Researcher: The target is the acyl-CoA thioesterase YciA: MAGIDRQITLRFLSEPADVNFGGKVHGGAVMKWIDLAAYACAAGWSGKYCITAYAGGIRFVQPILVGNIVEVSAKVIYTGKTSMHIGIDVRAGDPKVSERHLTTHCIVIMVAVDEQGQPTPVPEWVPQTENDIHLRDSALRLMEMRKKIGAEMEAHVQK

The starting minibinder is: MREKAKKELIKIVFGSELYKRYRKYFKSETELRGFLYFVADEFLDILTDEEIERIARGDDEEVDKEAIRRFEVYVQYIFPGYLLLH

This is the structural model for those sequences.
């Protein structure tokens, strides 16, 4: 039901196919998991097909090892008219113990679209807790910073 | 004014060589169009009111060419090439 489920968590074991030569999960695999979780979260919130418009604010805290339990938590932290900013936390740990450590944090912007690719409205997410407000404010600050960097980059290339 | 500028920008972007060049990086026209609509909104937010008015008038081919060139730079900055999996 659109506008109800703000969060989803994917849980799985990392596999040998996900690793680099050093036995650690490579960044491309982590980004694939992030994109899947962001889509699942956004599609569930909007009730619509969604496309990935941006991924950024990526913080790699520590590596994920093969055989770890991986938990990819995706939640809506800000809604525009047709867009959803999804906060992603990737946690991992040894399946033989209960501890799960943050390994990656990221923000993904998903846009709900119609069959022609035109953006369509999404339900507004309203923060409920003090932490929700902090997350929304962080997403808004990142959005403003991104636009400022884009303007600077565009100005330098025009010459 | 902004909405008119957006319509004009989308019209010239969808008909451009930029559209054709980026088609191969997206699974479908739907994803490409959705992405370009998103970028167009952000691009308009970094323009001055005068620049927006010039695009909205839609009567100057050189304004259109410059808008496309600048738009593509912004696309290149945002483009999430490694995340286009759905």
């Amino acid at each position: 039901m659109a506008g109800i489920d703000r969060q989803i968590t994917l849980r799985f074991l990392s596999e040998p196919a996900d690793v680099n030569f050093g036995g650690k999960v490579h960044g491309g695999a982590v980004m694939k998991w992030i994109d899947l979780a962001a889509y699942a979260c956004a599609a569930g919130w909007s009730g619509k097909y969604c496309i990935t418009a941006y991924a950024g604010g990526i913080r790699f805290v520590q590596p994920i090892l093969v055989g770890n339990i991986v938990e990819v938590s995706a939640k809506v932290i800000y809604t525009g008219k047709t867009s959803m900013h999804i906060g992603i936390d990737v946690r991992a740990g040894d399946p033989k113990v209960s501890e799960r450590h943050l390994t990656t944090h990221c923000i993904v912007i998903m846009v709900a679209v119609d069959e022609q690719g035109q953006p369509t409205p999404v339900p507004e997410w309203v923060p409920q807790t003090e932490n929700d407000i902090h997350l929304r404010d962080s997403a808004l600050r990142l959005m403003e910073m991104r636009k400022k960097i884009g303007a600077e980059m565009e100005a330098h290339v025009q010459k | 004014m902004r909405e008119k500028a957006k319509k004009e920008l989308i019209k010239i972007v969808f008909g451009s060589e930029l559209y054709k060049r980026y088609r191969k990086y997206f699974k479908s026209e739907t994803e490409l169009r959705g992405f370009l609509y998103f970028v167009a909104d952000e691009f308009l937010d970094i323009l001055t009111d005068e620049e927006i008015e010039r695009i909205a008038r839609g009567d100057d081919e050189e304004v259109d060419k410059e808008a496309i060139r600048r738009f593509e730079v912004y696309v290149q900055y945002i483009f999430p090439g490694y995340l286009l999996l759905h």

Modeller: None of these binders has been made or tested, so every structure and binding effect is a prediction.

Researcher: The first round is E31L + R70N + Y74Q + Y77W. The binder's Glu31 hydrogen-bonds to target Tyr49, Arg70 pairs with Glu154, Tyr74 touches Gly150, and Tyr77 bonds to the Arg146 backbone.

Modeller: Computed binding goes down, and the binder docks differently. Its Gln74 bonds to target Arg146, but Trp77 only grazes Gly150. Losing the original polar links may explain the shift. The starting design remains the incumbent.

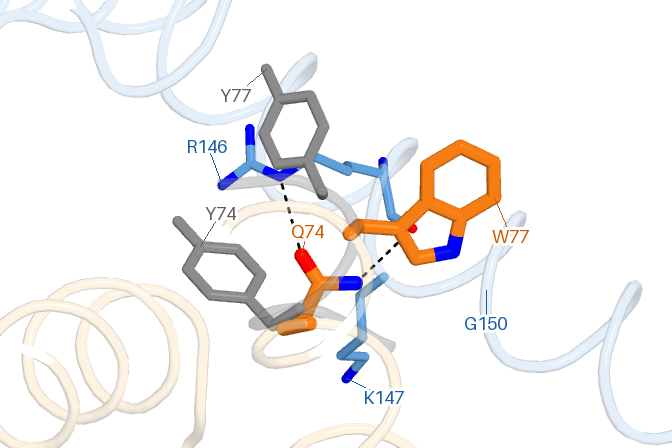
Y77W and Y74Q near target Arg146, Lys147 and Gly150, with the old binder overlaid on the new pose, old side chains gray, new ones orange and target residues blue. Here and below, any dashes link polar atoms that lie close in one sampled model; some don't hold up in repeat predictions, and the text doesn't count them.

Researcher: What about F38M + I46V? Binder Phe38 rests on the target's strand residues Ala53, Ile109 and Val111, and Ile46 on Lys147 and Ala151.

Modeller: Predicted affinity falls sharply, and no reliable pose emerges. A flexible methionine and a shorter valine may fill these spaces poorly.

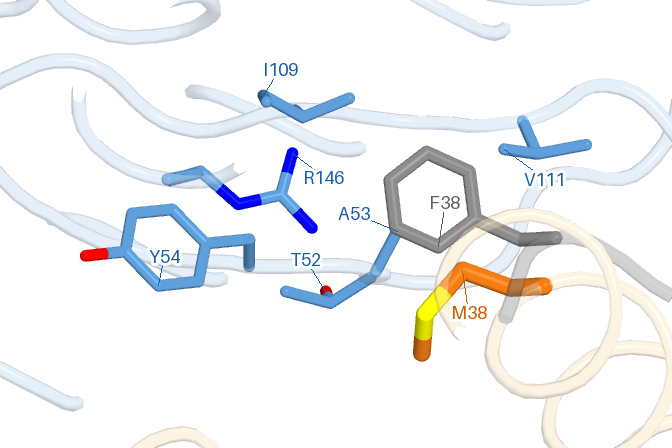
F38M beside target Ala53, Ile109 and Val111.

Researcher: Next is R33E + Y37S + L83F + L84N. Binder Arg33 and Tyr37 lie against the target's Gly117 loop, Leu83 touches Met31, Asp35, Thr52 and Ala55, and Leu84 has no steady partner.

Modeller: The set is predicted to be very damaging, leaving the docking uncertain. Removing the ring from that loop is one plausible cause.

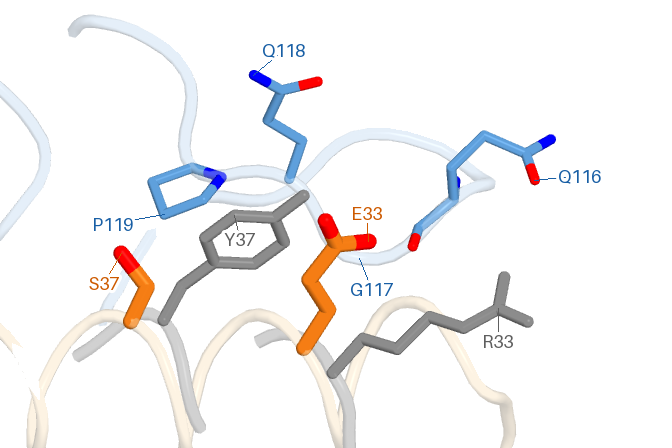
Y37S and R33E overlaid on the earlier pose, near target Gln116 to Pro119.

Researcher: And Y77H + Y82F? Binder Tyr77 lies along the target helix at Arg146, Ile149 and Gly150, while Tyr82 touches Met31.

Modeller: Computed binding goes up greatly, making this the incumbent. His77 bonds to the backbone of both target Arg146 and Gly150 and reaches Met153, while Phe82 only brushes the Thr52 to Tyr54 strand. A compact polar ring probably suits the backbone exposed around glycine, though neither swap appears alone.

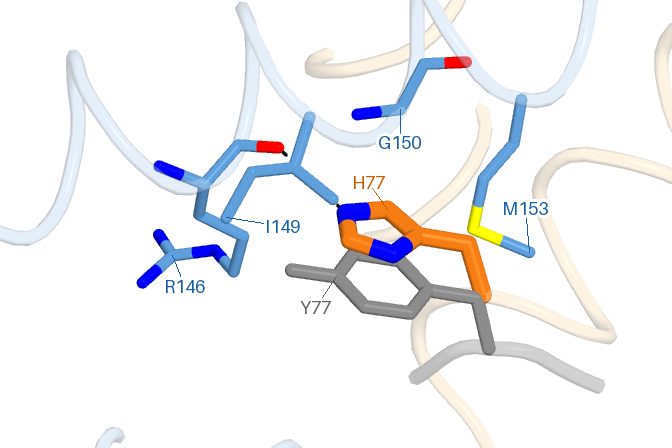
Y77H against target Arg146, Ile149, Gly150 and Met153.

Researcher: From there, E31M + R69Y + G81E + F82Y? Binder Glu31 bonds to target Tyr49 and Gly81 to the Ala55 backbone. Arg69 and Phe82 make only glancing contact.

Modeller: The predicted effect is strongly negative. The binder's Met31 touches target Ile51, Tyr69 meets Val157, Glu81 meets Tyr54 and Tyr82 meets Thr52. This packing apparently cannot replace the lost hydrogen bonds.

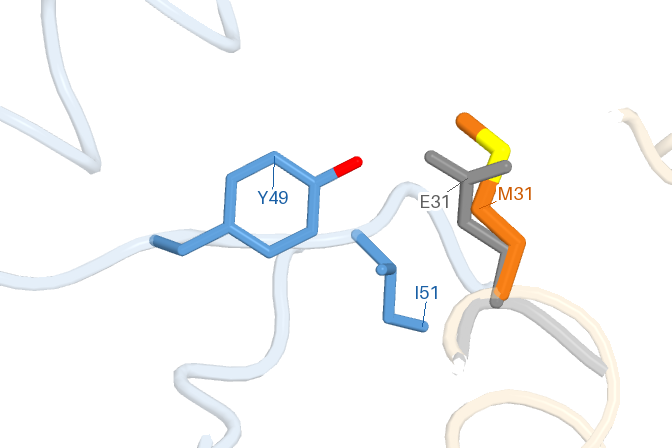
E31M beside target Tyr49 and Ile51.

Researcher: How does E31A + Y37K fare? Binder Glu31 contacts target Tyr49 and Ile51, and Tyr37 covers Gly117, Gln118 and Pro119.

Modeller: It is predicted to destabilize the complex considerably. Lys37 bonds to target Gln118 but leaves Gly117, and Ala31 hardly reaches its neighbours. Binder Thr30, Arg33 and Asp45 also lose packing, suggesting that their helix sits less snugly.

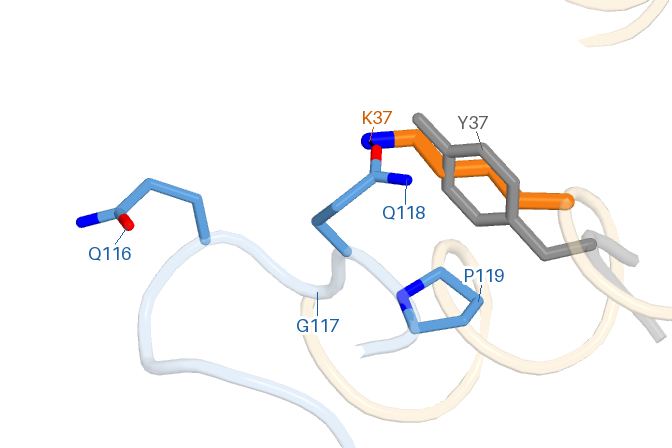
Y37K beside target Gln116 to Pro119.

Researcher: Consider G34K + F35W + E42L + H77S. Binder Gly34 bonds backbone to backbone with target Gly117, Phe35 touches Ala53, Glu42 pairs with Arg146, and His77 grips the helix around Gly150.

Modeller: Predicted affinity falls steeply, with no dependable placement. Lysine may crowd the close backbone approach, and leucine cannot form a salt bridge, but the causes can't be separated.

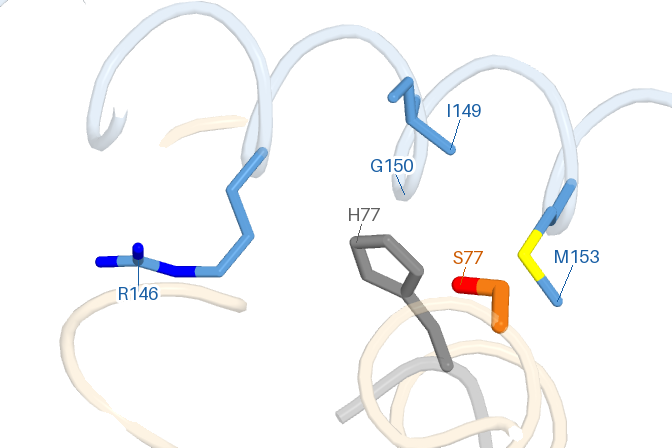
H77S overlaid on the earlier pose, near target Arg146, Ile149, Gly150 and Met153.

Researcher: Then F38L + D45Q + H77L + F82N? Binder Phe38 covers the target's strands, Asp45 pairs with Lys147, His77 bonds to the helix backbone, and Phe82 skims Thr52 to Tyr54.

Modeller: Computed binding goes far down, and the pose is unresolved. Leu77 has no side-chain hydrogen bonds to offer and Gln45 has no charge, so polar anchoring probably suffers.

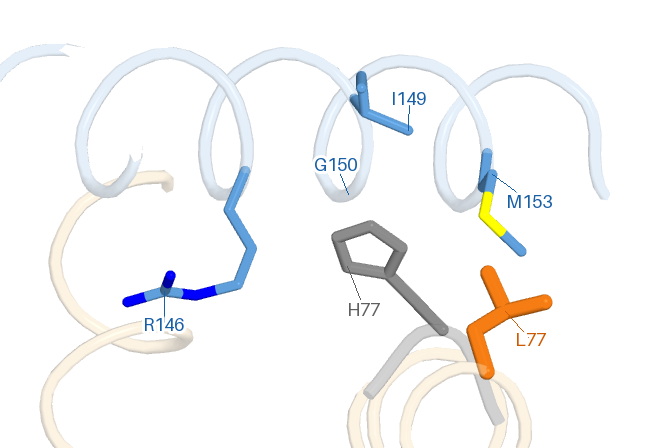
H77L overlaid on the earlier pose, near target Arg146, Ile149, Gly150 and Met153.

Researcher: What happens with R33Q + F35W + Y37L + G81L? Binder Arg33 bonds to target Gln116, Phe35 touches Ala53, Tyr37 spans Gly117 to Pro119, and Gly81 bonds to Ala55.

Modeller: The predicted effect is heavily negative. Trp35 gains a bond to the target's Ala53 backbone, but Leu37 keeps only Pro119, Gln33 scarcely meets Gly117, and Leu81 has no lasting contact. A looser hold on the target loop likely contributes.

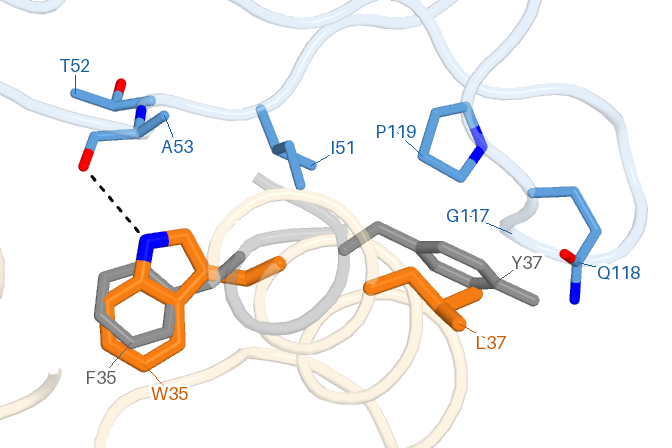
Y37L and F35W near target Ala53 and Gly117 to Pro119.

Researcher: Now Y37S + F38M. These neighbouring binder rings cover the target's Gly117 loop and its strands around Ala53 and Ile109.

Modeller: The pair is predicted to be severely damaging, with no trustworthy pose. Each swap has already appeared in a poorly docked variant, which suggests that the rings supply important packing.

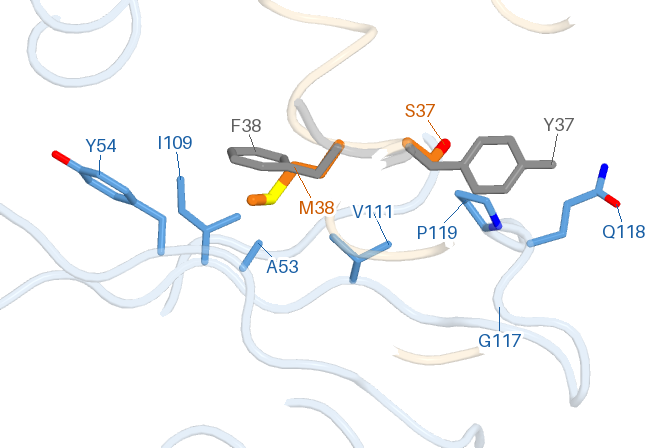
F38M and Y37S overlaid on the earlier pose, near target Ala53, Ile109, Val111 and Gly117 to Pro119.

Researcher: What of T30V + V39A + K65E + I68L? Binder Thr30 touches target Tyr49 and bonds to the Glu115 backbone. The others have no regular target contact.

Modeller: Predicted affinity rises, giving a new incumbent. Val30 gives up the hydrogen bond but nestles against target Tyr49 and Gly117, and binder Arg33 bonds to the Gln116 backbone. Nonpolar packing may help, though the other swaps, still out of contact, could act through the fold.

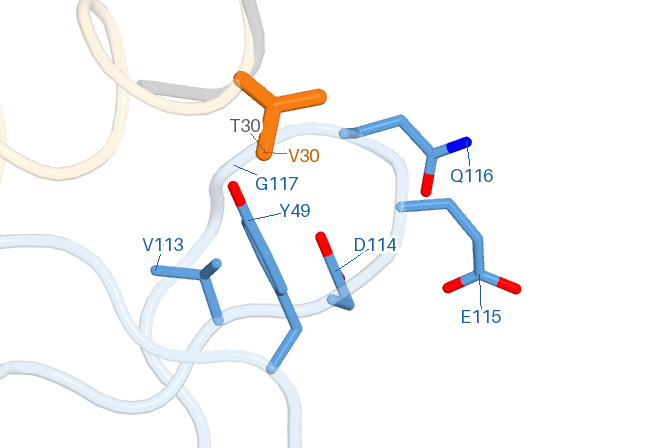
T30V near target Tyr49 and Val113 to Gly117.

Researcher: Building on that, K6Y + F35W + F71L + Q76K? Of these binder residues, only Phe35 steadily touches the target, at Ala53.

Modeller: This is predicted to stabilize the complex, and it becomes the incumbent. Trp35 keeps the packing and bonds to the target's Ala53 backbone, presumably through its indole NH, while binder His77 loses its packing on Arg146. The new bond is a plausible benefit, but it is not isolated, and Trp35 did not rescue the earlier combinations.

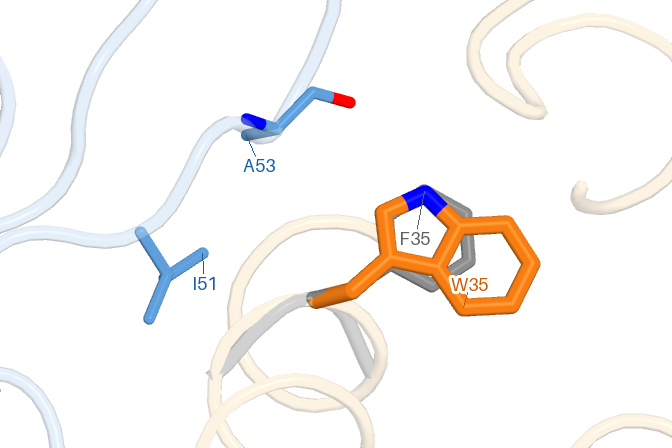
F35W beside target Ile51 and Ala53.

Researcher: How about Y37L + D45S? Binder Tyr37 still covers target Gly117 to Pro119, and Asp45 forms a salt bridge with Lys147.

Modeller: Computed binding goes down. Leu37 retains target Gln118 and Pro119 but misses Gly117, and Ser45 makes a neutral hydrogen bond to Lys147. Both look like thinner versions of the original contacts.

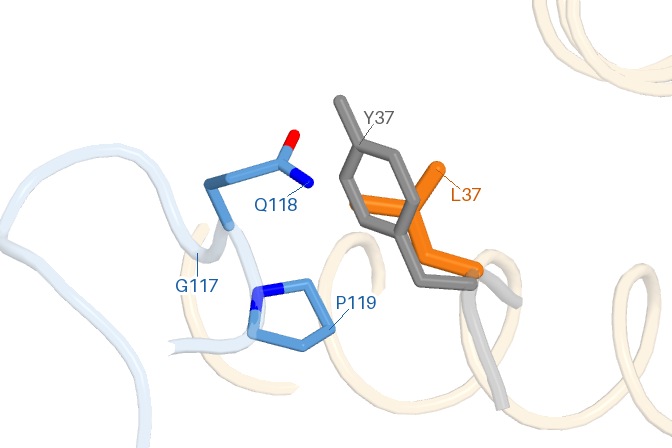
Y37L beside target Gly117, Gln118 and Pro119.

Researcher: Take V30I + E31N + F38R + I78E. Binder Val30 and Glu31 meet target Tyr49, Phe38 sits on Ala53, Ile109 and Val111, and Ile78 touches Tyr54 and Arg146.

Modeller: Predicted affinity falls a long way. Ile30 and Asn31 keep hold of target Tyr49, and Glu78 pairs with Arg146. However, Arg38 abandons the hydrophobic patch and brings positive charge close to Arg146, which is probably costly.

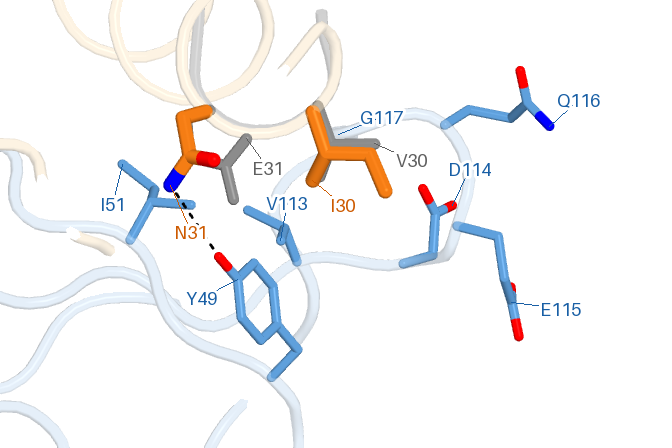
V30I and E31N near target Tyr49, Ile51 and Val113 to Gly117.

Researcher: And D45E + R70E + V73I + H77A? All face the target helix: binder Asp45 pairs with Lys147, Arg70 pairs with Glu154, Val73 touches Met153, Glu154 and Val157, and His77 bonds to the backbone.

Modeller: The predicted effect is sharply negative, and no convincing complex forms. Glu70 could repel target Glu154, while Ala77 lacks the hydrogen-bonding ring.

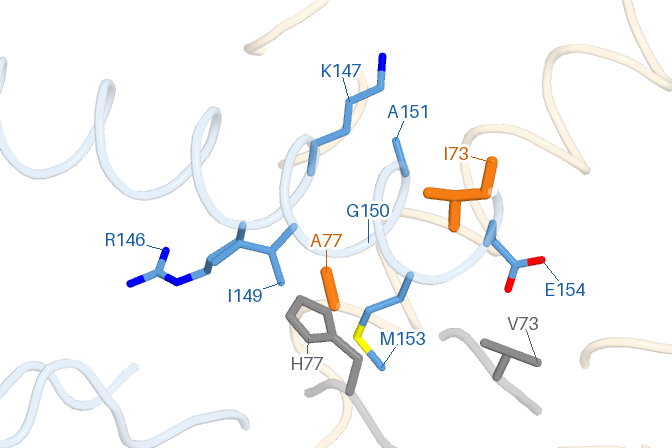
H77A and V73I overlaid on the earlier pose, along the target helix from Arg146 to Glu154.

Researcher: What about G34Y + F82E + L84Q + L85V? Binder Gly34 bonds to target Gly117, Phe82 now touches Met31, Leu85 grazes Asp35, and Leu84 has no fixed partner.

Modeller: These swaps are predicted to destabilize the complex greatly, leaving its pose undetermined. As with lysine, a bulky side chain at binder position 34 may block the approach to the target loop.

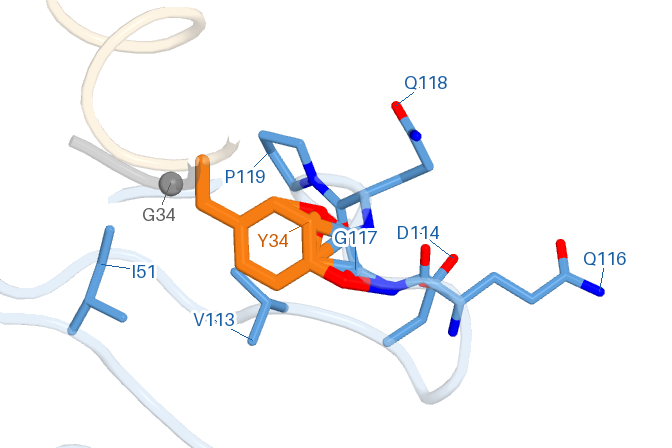
G34Y overlaid on the earlier pose, near target Ile51 and Gln116 to Pro119.

Researcher: Which design comes out best overall?

Modeller: The one combining Y77H + Y82F, T30V + V39A + K65E + I68L and K6Y + F35W + F71L + Q76K. Its computed binding is far above the start's, and its interface is predicted confidently.

Its sequence is: MREKAYKELIKIVFGSELYKRYRKYFKSEVELRGWLYFAADEFLDILTDEEIERIARGDDEEVDEEALRRLEVYVKHIFPGFLLLH

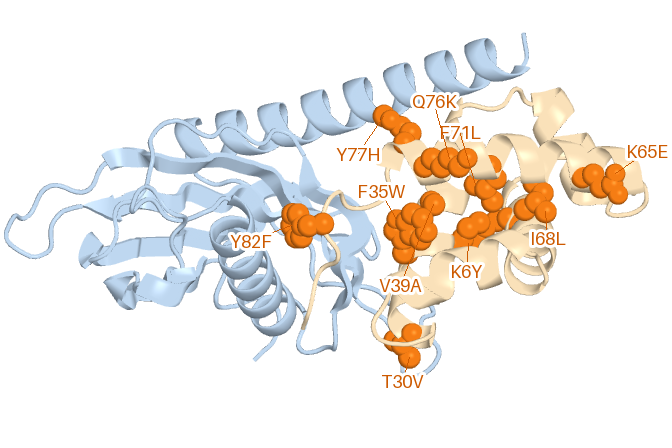
The whole final complex, with the target pale blue, the binder pale orange and side chains that differ from the start as orange spheres.

Researcher: So what does this target want from a binder?

Modeller: The predictions favor a close fit to its loop and strands. That means binder Gly34 against target Gly117, Tyr37's ring over Gly117 to Pro119, and Phe38 on Ala53, Ile109 and Val111. Alongside these, nonpolar Val30 and hydrogen-bonding Glu31 meet target Tyr49, and Trp35 bonds to the Ala53 backbone.

Along the target helix, they favor the compact, polar His77 near Gly150 and complementary charges: binder Glu42 for Arg146, Asp45 for Lys147, and Arg70 for Glu154.

Since swaps always come in groups, these preferences are inferences. The predictions argue against bulk at binder position 34, losing the rings at 37 or 38, stripping hydrogen bonds from 31 or 77, and placing like charges beside target Arg146 or Glu154.